User: The target is a bacterial DUF1415 domain-containing protein.

Target sequence: MVLTVRSWVERTVIRLGLCPFAGKVFREGTIHYQVTAAATEEALLEALAAELGRVEETTLLIHPHVLTEFDAYNAFLDRADALLEALNLTGAYQIASFHPDYRFDQVAPDDPANRTNRSPFPMLHILREDRLGEAIDSYPDVHLIPERNIALMRKLGGAS

Starting minibinder: MTLEELVRKMEEYMAGYKGPLPFAMHLIKREFREELAELSEEDVREFWRRARRFIHRQARAPAQ

Modelled complex:
């Protein structure tokens, strides 16, 4: 499972430039991959709380047995953010989303644009804001990245 | 400017955004830096709570 996610990070996220900052952390070996056996939302919140105590840079918390349906997964993000607030961590971390069935609002489910946020397994992407802020502040055109990624995925999807 | 007015402006600014949360948070912070500096600490926290929720909703499609 970890090898599959690591391969996806290398082949999709990094190779296609979906996150221009990911290459450095991947080459440095500082991405933490954690699989949880959590089968309930409450168990996933516990796993998330445990990871928040030890995130050094970025963590992919992989949860293959819970929130396998995307709508429930996306609704859970409010609960994940509430946990950060309860722990007084909202200024220290962000939780970004990846899911196999990720779908943008107003976008057809089969639209290649959705691939920018699709992963091999449901997961929570935990990022340290201080590390992220430094990287983003150094990138002059960060506002263009989402639009570029969508156009790229649509071009590749249309070519297949 | 009141918290409610600023949230409405943020939602208008980010309407149709389709991207990662970290980039959205950066764009919002940059666009509304001066307005956020005028809010109380409590209102700033509520503003960001609403911003995160709004960005998560970029993915909400009731008709799966």
């Amino acid at each position: 499972m970890v090898l599959t996610v690591r391969s996806w990070v290398e082949r999709t996220v990094i190779r296609l430039g979906l996150c221009p900052f990911a290459g450095k952390v991947f080459r440095e070996g500082t991405i933490h991959y954690q699989v949880t056996a959590a089968a309930t939302e409450e168990a996933l919140l516990e796993a998330l709380a445990a990871e928040l105590g030890r995130v050094e840079e970025t963590t992919l918390l992989i949860h293959p047995h819970v929130l396998t349906e995307f709508d429930a997964y996306n609704a859970f993000l409010d609960r994940a953010d509430a946990l950060l607030e309860a722990l007084n961590l909202t200024g220290a971390y962000q939780i970004a989303s990846f899911h196999p069935d990720y779908r943008f609002d107003q976008v057809a489910p089969d639209d290649p644009a959705n691939r920018t946020n699709r992963s091999p397994f449901p997961m929570l992407h935990i990022l340290r804001e201080d590390r992220l802020g430094e990287a983003i502040d150094s990138y002059p055109d960060v506002h263009l990245i989402p639009e570029r990624n969508i156009a790229l995925m649509r071009k590749l999807g249309g070519a297949s | 400017m009141t918290l409610e007015e600023l949230v409405r402006k943020m939602e208008e600014y980010m309407a149709g955004y389709k991207g990662p949360l970290p980039f959205a948070m950066h764009l919002i912070k940059r666009e509304f830096r001066e307005e956020l500096a005028e809010l109380s600490e409590e209102d700033v926290r509520e503003f960001w709570r609403r911003a995160r929720r709004f960005i998560h909703r970029q993915a909400r499609a009731p008709a799966q």

Every structure and change in binding here is computed, not measured.

The first trial is Y17R. Binder Tyr17, in a loop, rests against target Pro146. Does the mutation leave binding intact?

Expert: No, it is predicted to impair binding. The variant has no reliable pose, but a flexible, charged arginine probably covers the proline less well than an aromatic ring. The starting design remains the running best.

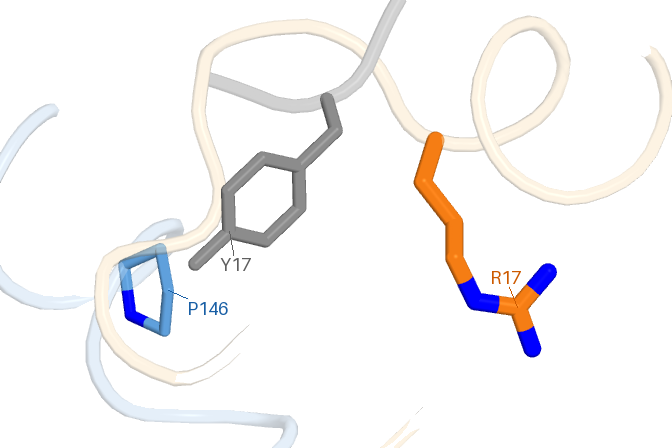
Y17R overlaid on the earlier pose near target Pro146, with the old side chain gray, the new one orange and target residues blue. The close-ups each come from a single predicted structure, whose polar contacts are dashed; only those that persist from model to model count as bonds in the text.

User: Binder His56, in helix 3, packs against target Leu77 and hydrogen-bonds to Asp81 and, through its backbone, Asn74. Any binding penalty from H56F?

Expert: Yes, a large predicted penalty, and no trustworthy pose emerges. Phenylalanine cannot donate a side-chain hydrogen bond, which likely leaves target Asp81 without a partner.

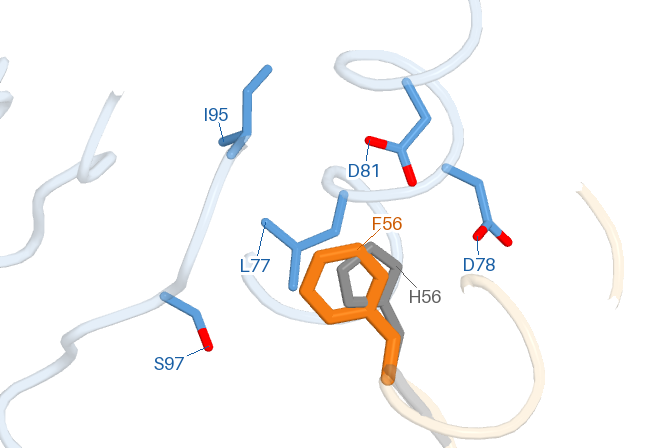
H56F overlaid on the earlier pose near target Leu77, Asp81 and Ile95.

User: Are P20Q, F23V and H56R together likely to strengthen binding? Binder Pro20 grazes target Pro146, Phe23 lies against target Phe21, Ile136, Val142, Ile145 and Pro146, and His56 has the contacts just described.

Expert: Yes, the predicted gain is large, and this becomes the running best. Binder Gln20 hydrogen-bonds to target Ser97 and Asn117, while Val23 touches only target Phe21 and Val142. Arg56 keeps the target Asn74 and Leu77 contacts, forms a salt bridge with Asp81 and hydrogen-bonds to the Ile95 backbone. Binder Arg52 loses its own bridge to Asp81, and Arg60 gains a backbone bond with target Arg103. The new polar bonds plausibly help, but no single mutation can take the credit.

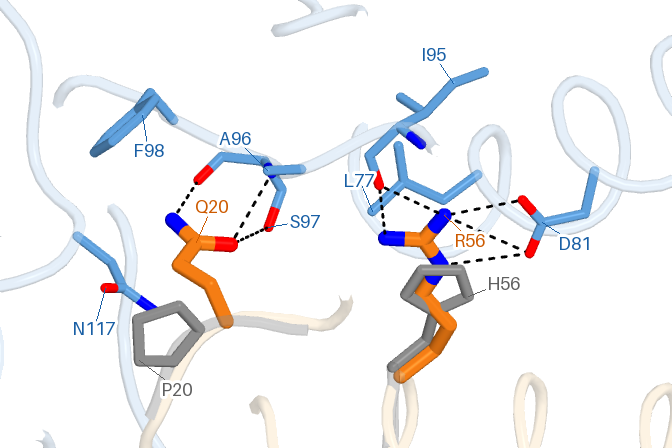
H56R and P20Q with target Asp81, Ile95, Ser97 and Asn117.

User: Binder Leu27 packs against target His143, Arg52 brushes Asp81 and Thr90, and Ala59 sits against Phe70 and Tyr102. Would dropping the combination L27K, R52P and A59V mean missing a better binder?

Expert: No, drop it; predicted binding declines sharply, and the pose is uncertain. Proline could disrupt helix 3, lysine puts charge on a packing contact, and valine may crowd the aromatic rings. Their effects can't be separated.

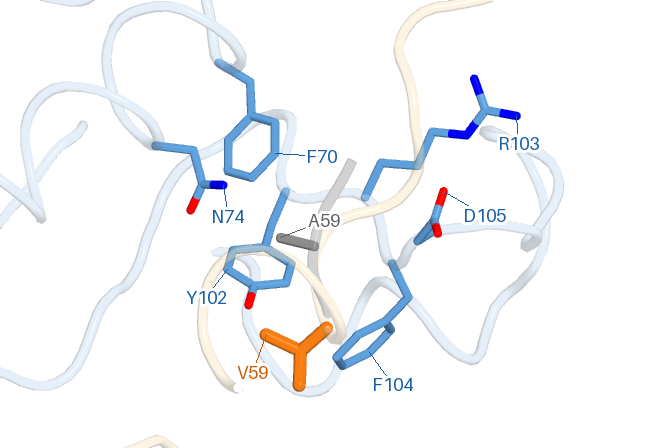
A59V overlaid on the earlier pose near target Phe70, Asn74 and Tyr102.

User: Binder Ala61, in the tail, only skims target Asp71. Describe the binding consequence of A61F.

Expert: Improvement, as predicted, so it joins the running best. Phe61 lies against target Asn74 and Ala75, probably covering helix surface that alanine cannot reach. Elsewhere, binder His26 gains a hydrogen bond to target Asp137.

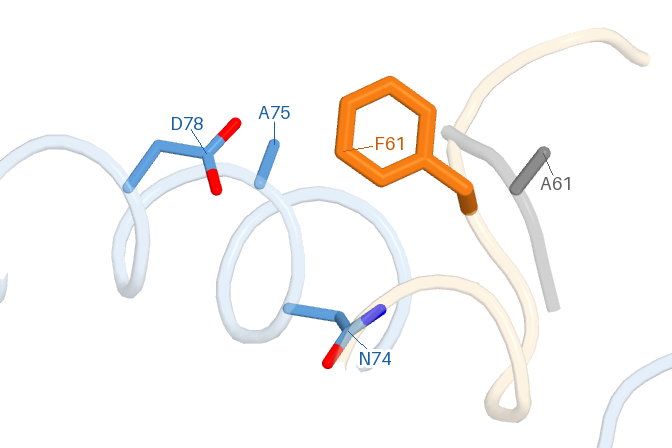
A61F with target Asn74, Ala75 and Asp78.

User: Binder Pro22, early in helix 2, nestles among target Gln94, Ile95, Ala96, Leu127 and Leu132. Is binding gained or reduced with P22I?

Expert: Greatly reduced, by prediction. Ile22 still touches target Gln94, Leu127 and Leu132, adding Glu129, Ile136 and a backbone bond to Gln94. It loses Ile95 and Ala96, however, and binder Gln20 lets go of target Ser97. Proline's compact, rigid ring may seat this segment better.

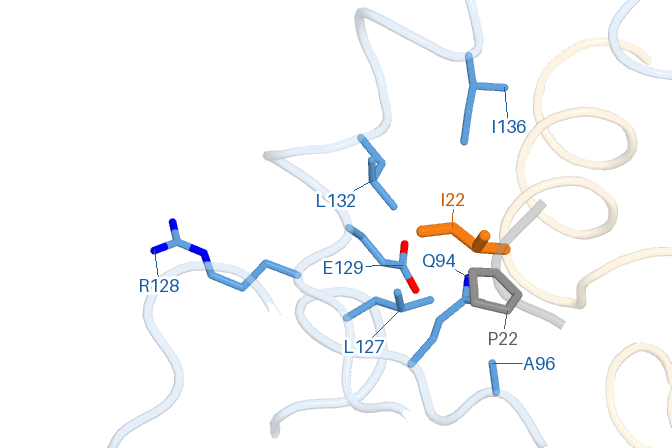
P22I with target Gln94, Ala96, Leu127, Leu132 and Ile136.

User: Binder Arg56 engages target Asn74, Leu77, Asp81 and Ile95. Does R56N leave binding intact?

Expert: No, predicted binding suffers badly, with no dependable pose. Asparagine is polar but short and neutral, so it probably cannot span target Asp81 and the Ile95 backbone.

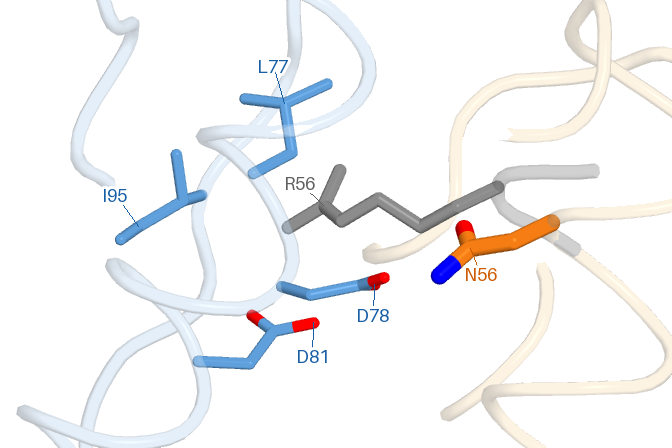
R56N with target Leu77, Asp78, Asp81 and Ile95.

User: Binder Lys18 packs against target Phe104 and Ile150. His26 touches target Gly133 and Ile136 and bonds to Asp137, while Arg49 pairs with target Glu85. Any penalty from combining K18F, H26I and R49N?

Expert: Yes, a heavy one is predicted, and the binder cannot be placed with confidence. Two positive charges and a hydrogen-bonding ring go at once, so the cause is unresolved.

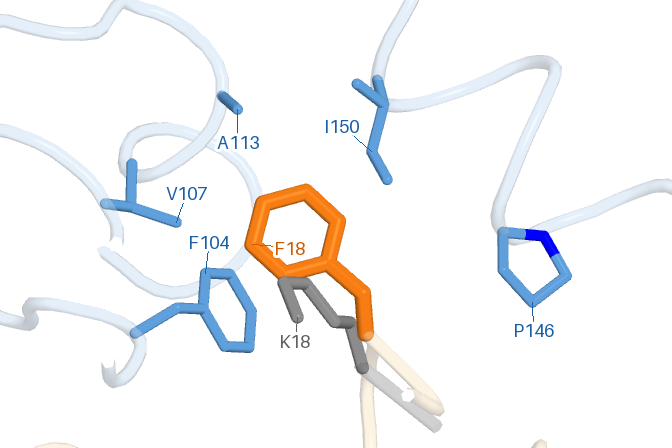
K18F with target Phe104, Val107, Pro146 and Ile150.

User: Is K18L alone, at that loop contact with target Phe104 and Ile150, likely to strengthen binding?

Expert: No, it is expected to weaken it greatly. Leu18 keeps both contacts and adds target Val107, so local packing doesn't explain the decline. Binder Gln20 loses some contact with target Ala96 and Ser97. Lysine's charged tip may matter despite the nonpolar neighbours.

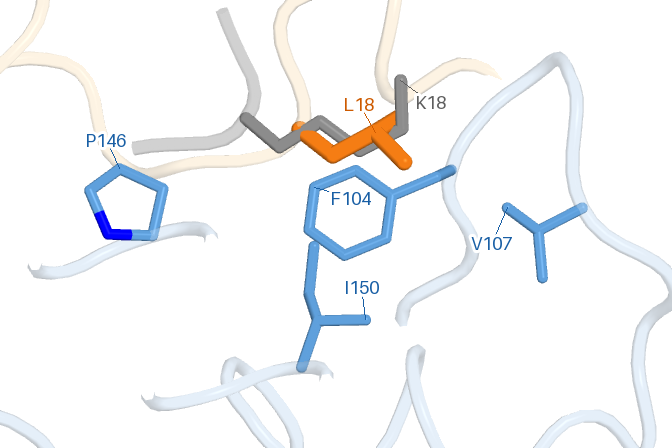
K18L with target Phe104, Val107 and Ile150.

User: Binder Gln58, ending helix 3, shares a backbone-to-backbone hydrogen bond with target Asp105. Would skipping Q58E mean missing a better binder?

Expert: No, computed binding falls steeply. Glu58 keeps the backbone bond, though binder Gln20 again loosens from target Ala96 and Ser97. A negative charge beside Asp105 might contribute, but the contacts give no clear cause.

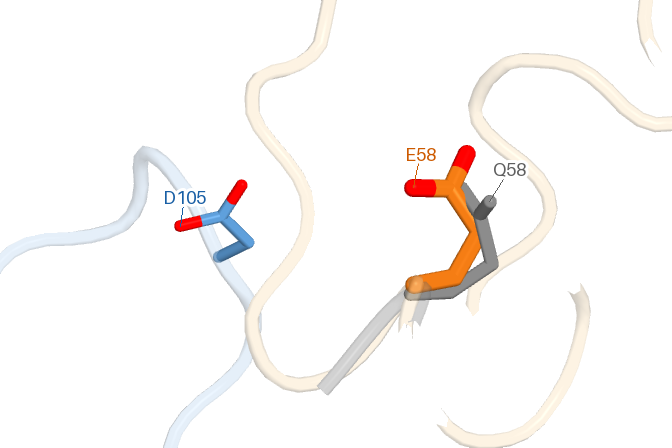
Q58E beside target Asp105.

User: Binder Gln20, in the loop, packs against target Ala96 and Ser97 and hydrogen-bonds to Ser97 and Asn117. What is the consequence of Q20M?

Expert: Decline, in the prediction. Met20 touches only target Cys19. Binder Arg56 also loses its bond to target Asn74, and Arg57 its salt bridge with Asp78. Methionine lacks glutamine's amide, which likely suits this polar recess.

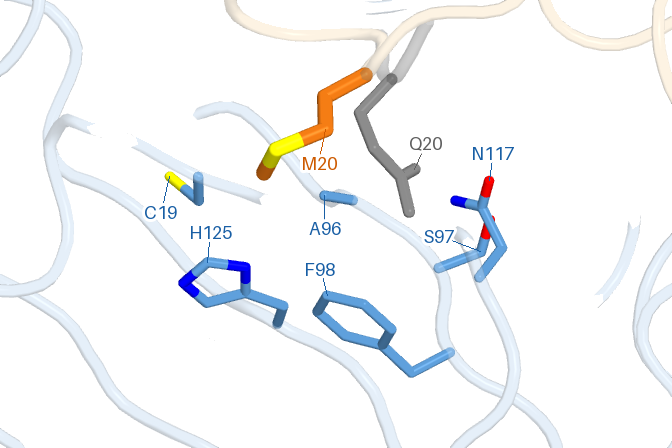
Q20M with target Cys19, Ala96, Ser97 and Asn117.

User: Binder Gly19 lightly touches target Pro146, Arg56 bridges Asp81 and Ile95, and Ala59 meets Phe70 and Tyr102. Is binding gained or reduced with G19A, R56N and A59F together?

Expert: The model has it much reduced, with no credible pose. R56N alone already carries a large predicted cost, so this says little about the other two.

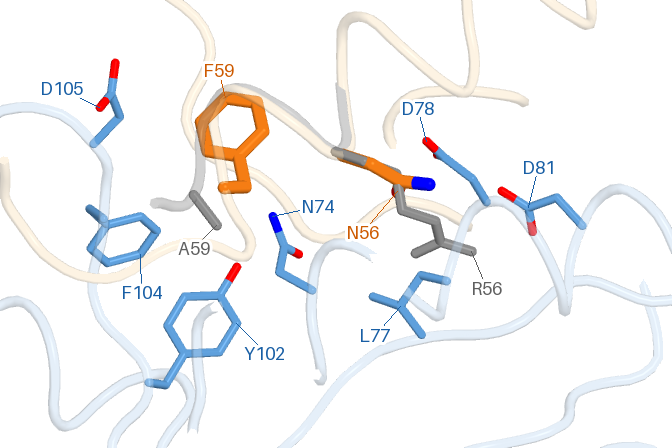
A59F and R56N overlaid on the earlier pose near target Asn74, Asp81 and Tyr102.

User: Binder Tyr17 still rests on target Pro146. Does Y17Q leave binding intact?

Expert: No, it impairs predicted binding. Gln17 finds no lasting target contact, and binder Gln20 loses some of its hold on target Ala96 and Ser97. As with arginine, the missing ring against the proline seems the likeliest cause.

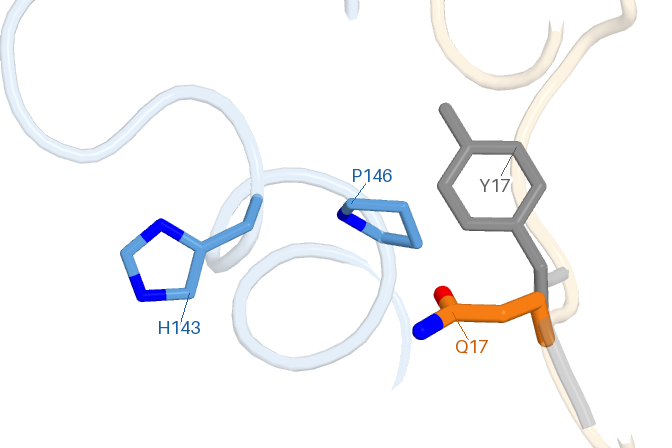
Y17Q with target His143 and Pro146.

User: Binder Leu21, in helix 2, makes only glancing contact with target Asp81, Gln94 and Ile95. Any penalty from L21F?

Expert: None; it's a predicted bonus and is carried into the running best. Binder Phe21 packs against target Gln94 and Ala96, its broad ring probably covering that strand better. Binder Pro22 gains contact with the target's own Phe21, and Lys18 with Val107. Binder Gln20 trades target Ala96 and Ser97 for Cys19, so its Ser97 bonds appear dispensable here.

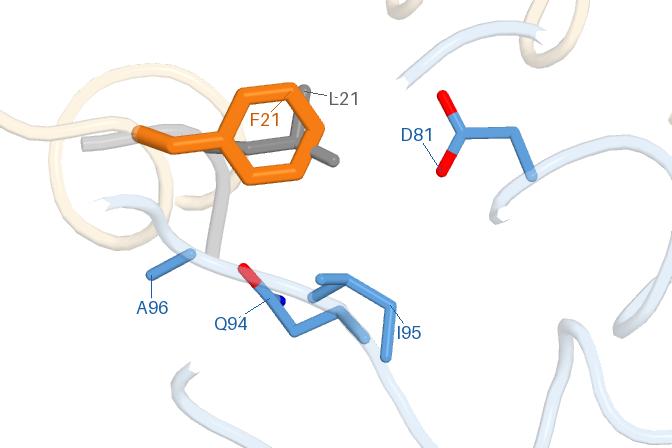
L21F with target Asp81, Gln94, Ile95 and Ala96.

User: Binder Arg52, in helix 3, now leans on target Asp81. Is R52K likely to strengthen binding?

Expert: No, it is predicted to be about neutral, so Arg52 stays. Lys52 just brushes target Asp81 and Thr90. The charge is preserved, and with binder Arg56 supplying the salt bridge, this position probably plays a secondary part.

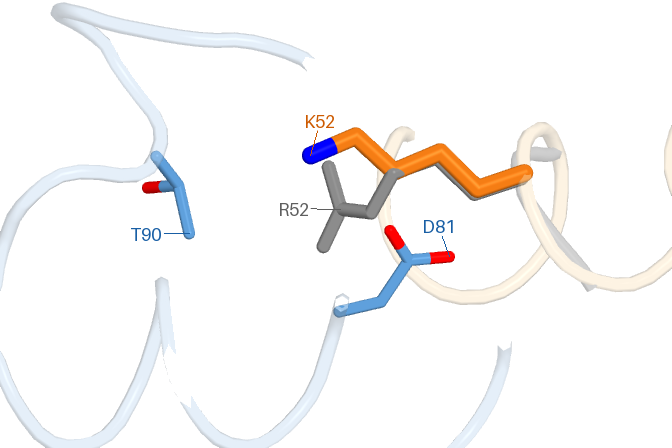
R52K with target Asp81 and Thr90.

User: Binder Tyr17 covers target Pro146, Arg53 grazes Asp78, and Arg56 holds Asn74, Leu77, Asp81 and Ile95. Would leaving out Y17F, R53M and R56K, as a set, mean missing a better binder?

Expert: No, expected binding drops a long way, and no convincing pose is found. Lysine may not reproduce arginine's branched hydrogen bonding at 56, but either of the other mutations could be responsible.

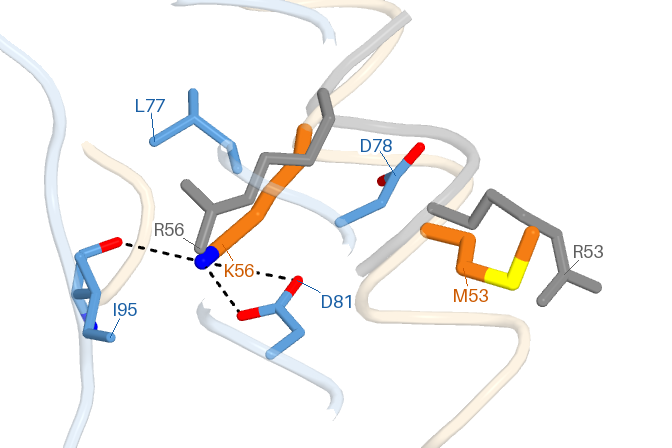
R56K and R53M with target Leu77, Asp78, Asp81 and Ile95.

User: Binder Val23, in helix 2, touches target Phe21 and Pro146. How does V23L change binding?

Expert: Negligibly, by prediction, so Val23 stays. Leu23 contacts target Val142, Ile145 and Pro146, while binder His26 loses Val142. This hydrophobic patch seems to accept either side chain, rearranging contacts without a net gain.

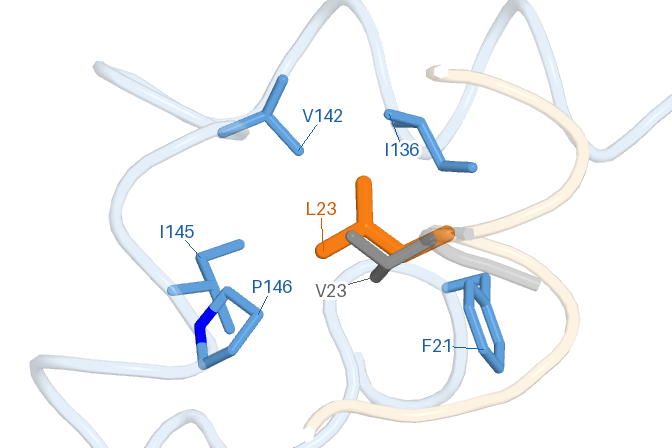
V23L with target Phe21, Val142, Ile145 and Pro146.

User: Binder Gln58 retains its backbone bond with target Asp105. Is binding gained or reduced with Q58Y?

Expert: Strongly reduced, in the prediction. Tyr58 keeps that bond and packs against Asp105, but binder Arg57 loses its salt bridge with target Asp78, and Ala59 its contact with Tyr102. The ring may displace its neighbours. Taken with glutamate, this suggests a preference for a neutral side chain of moderate size.

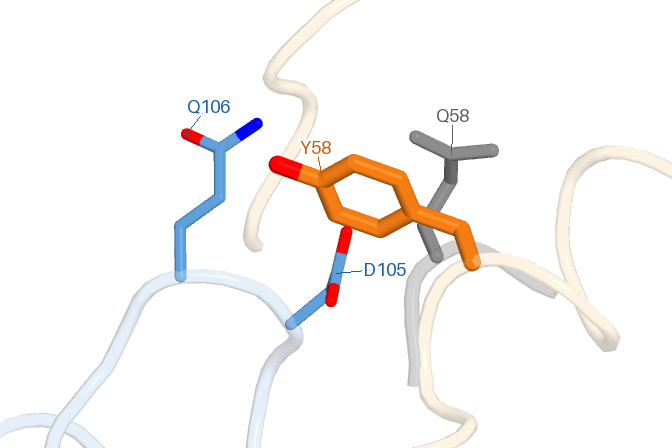
Q58Y with target Asp105 and Gln106.

User: Which design is best overall, and what does this target want?

Expert: The best carries P20Q, L21F, F23V, H56R and A61F. It has a confidently modelled interface and is predicted to bind far better than the start.

Final sequence: MTLEELVRKMEEYMAGYKGQFPVAMHLIKREFREELAELSEEDVREFWRRARRFIRRQARFPAQ

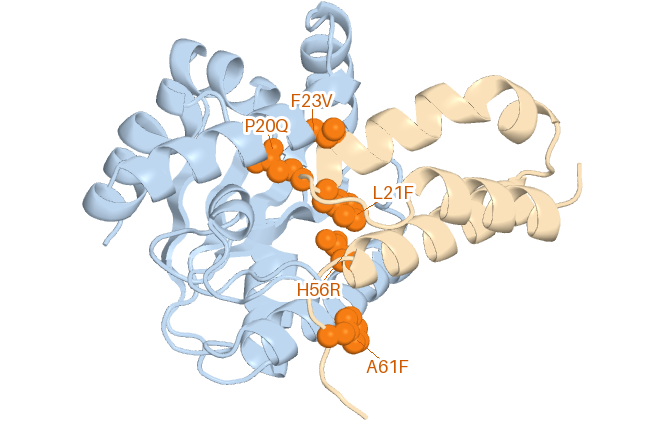
The final complex, with the target pale blue, the binder pale orange and the mutated side chains as orange spheres.

The predictions favor arginines on binder helix 3 facing the target's acidic helix: Arg49 to Glu85, Arg57 to Asp78 and especially Arg56, reaching both Asp81 and the Ile95 backbone. Beyond them, binder Gln58 and Arg60 pair with the backbone of target Asp105 and Arg103, while Ala59 sits against Phe70 and Tyr102.

They also favor aromatic rings at three binder positions: 17 on target Pro146, 21 on Gln94 and Ala96, and 61 on Asn74 and Ala75. Binder Lys18, Gln20 and Pro22 are worth keeping, whereas 23 accepts valine or leucine and 52 arginine or lysine.

On these predictions, avoid phenylalanine or asparagine at 56, glutamate or tyrosine at 58, and arginine or glutamine at 17. Hydrophobic swaps such as K18L, Q20M and P22I are also disfavored, even where they add contacts.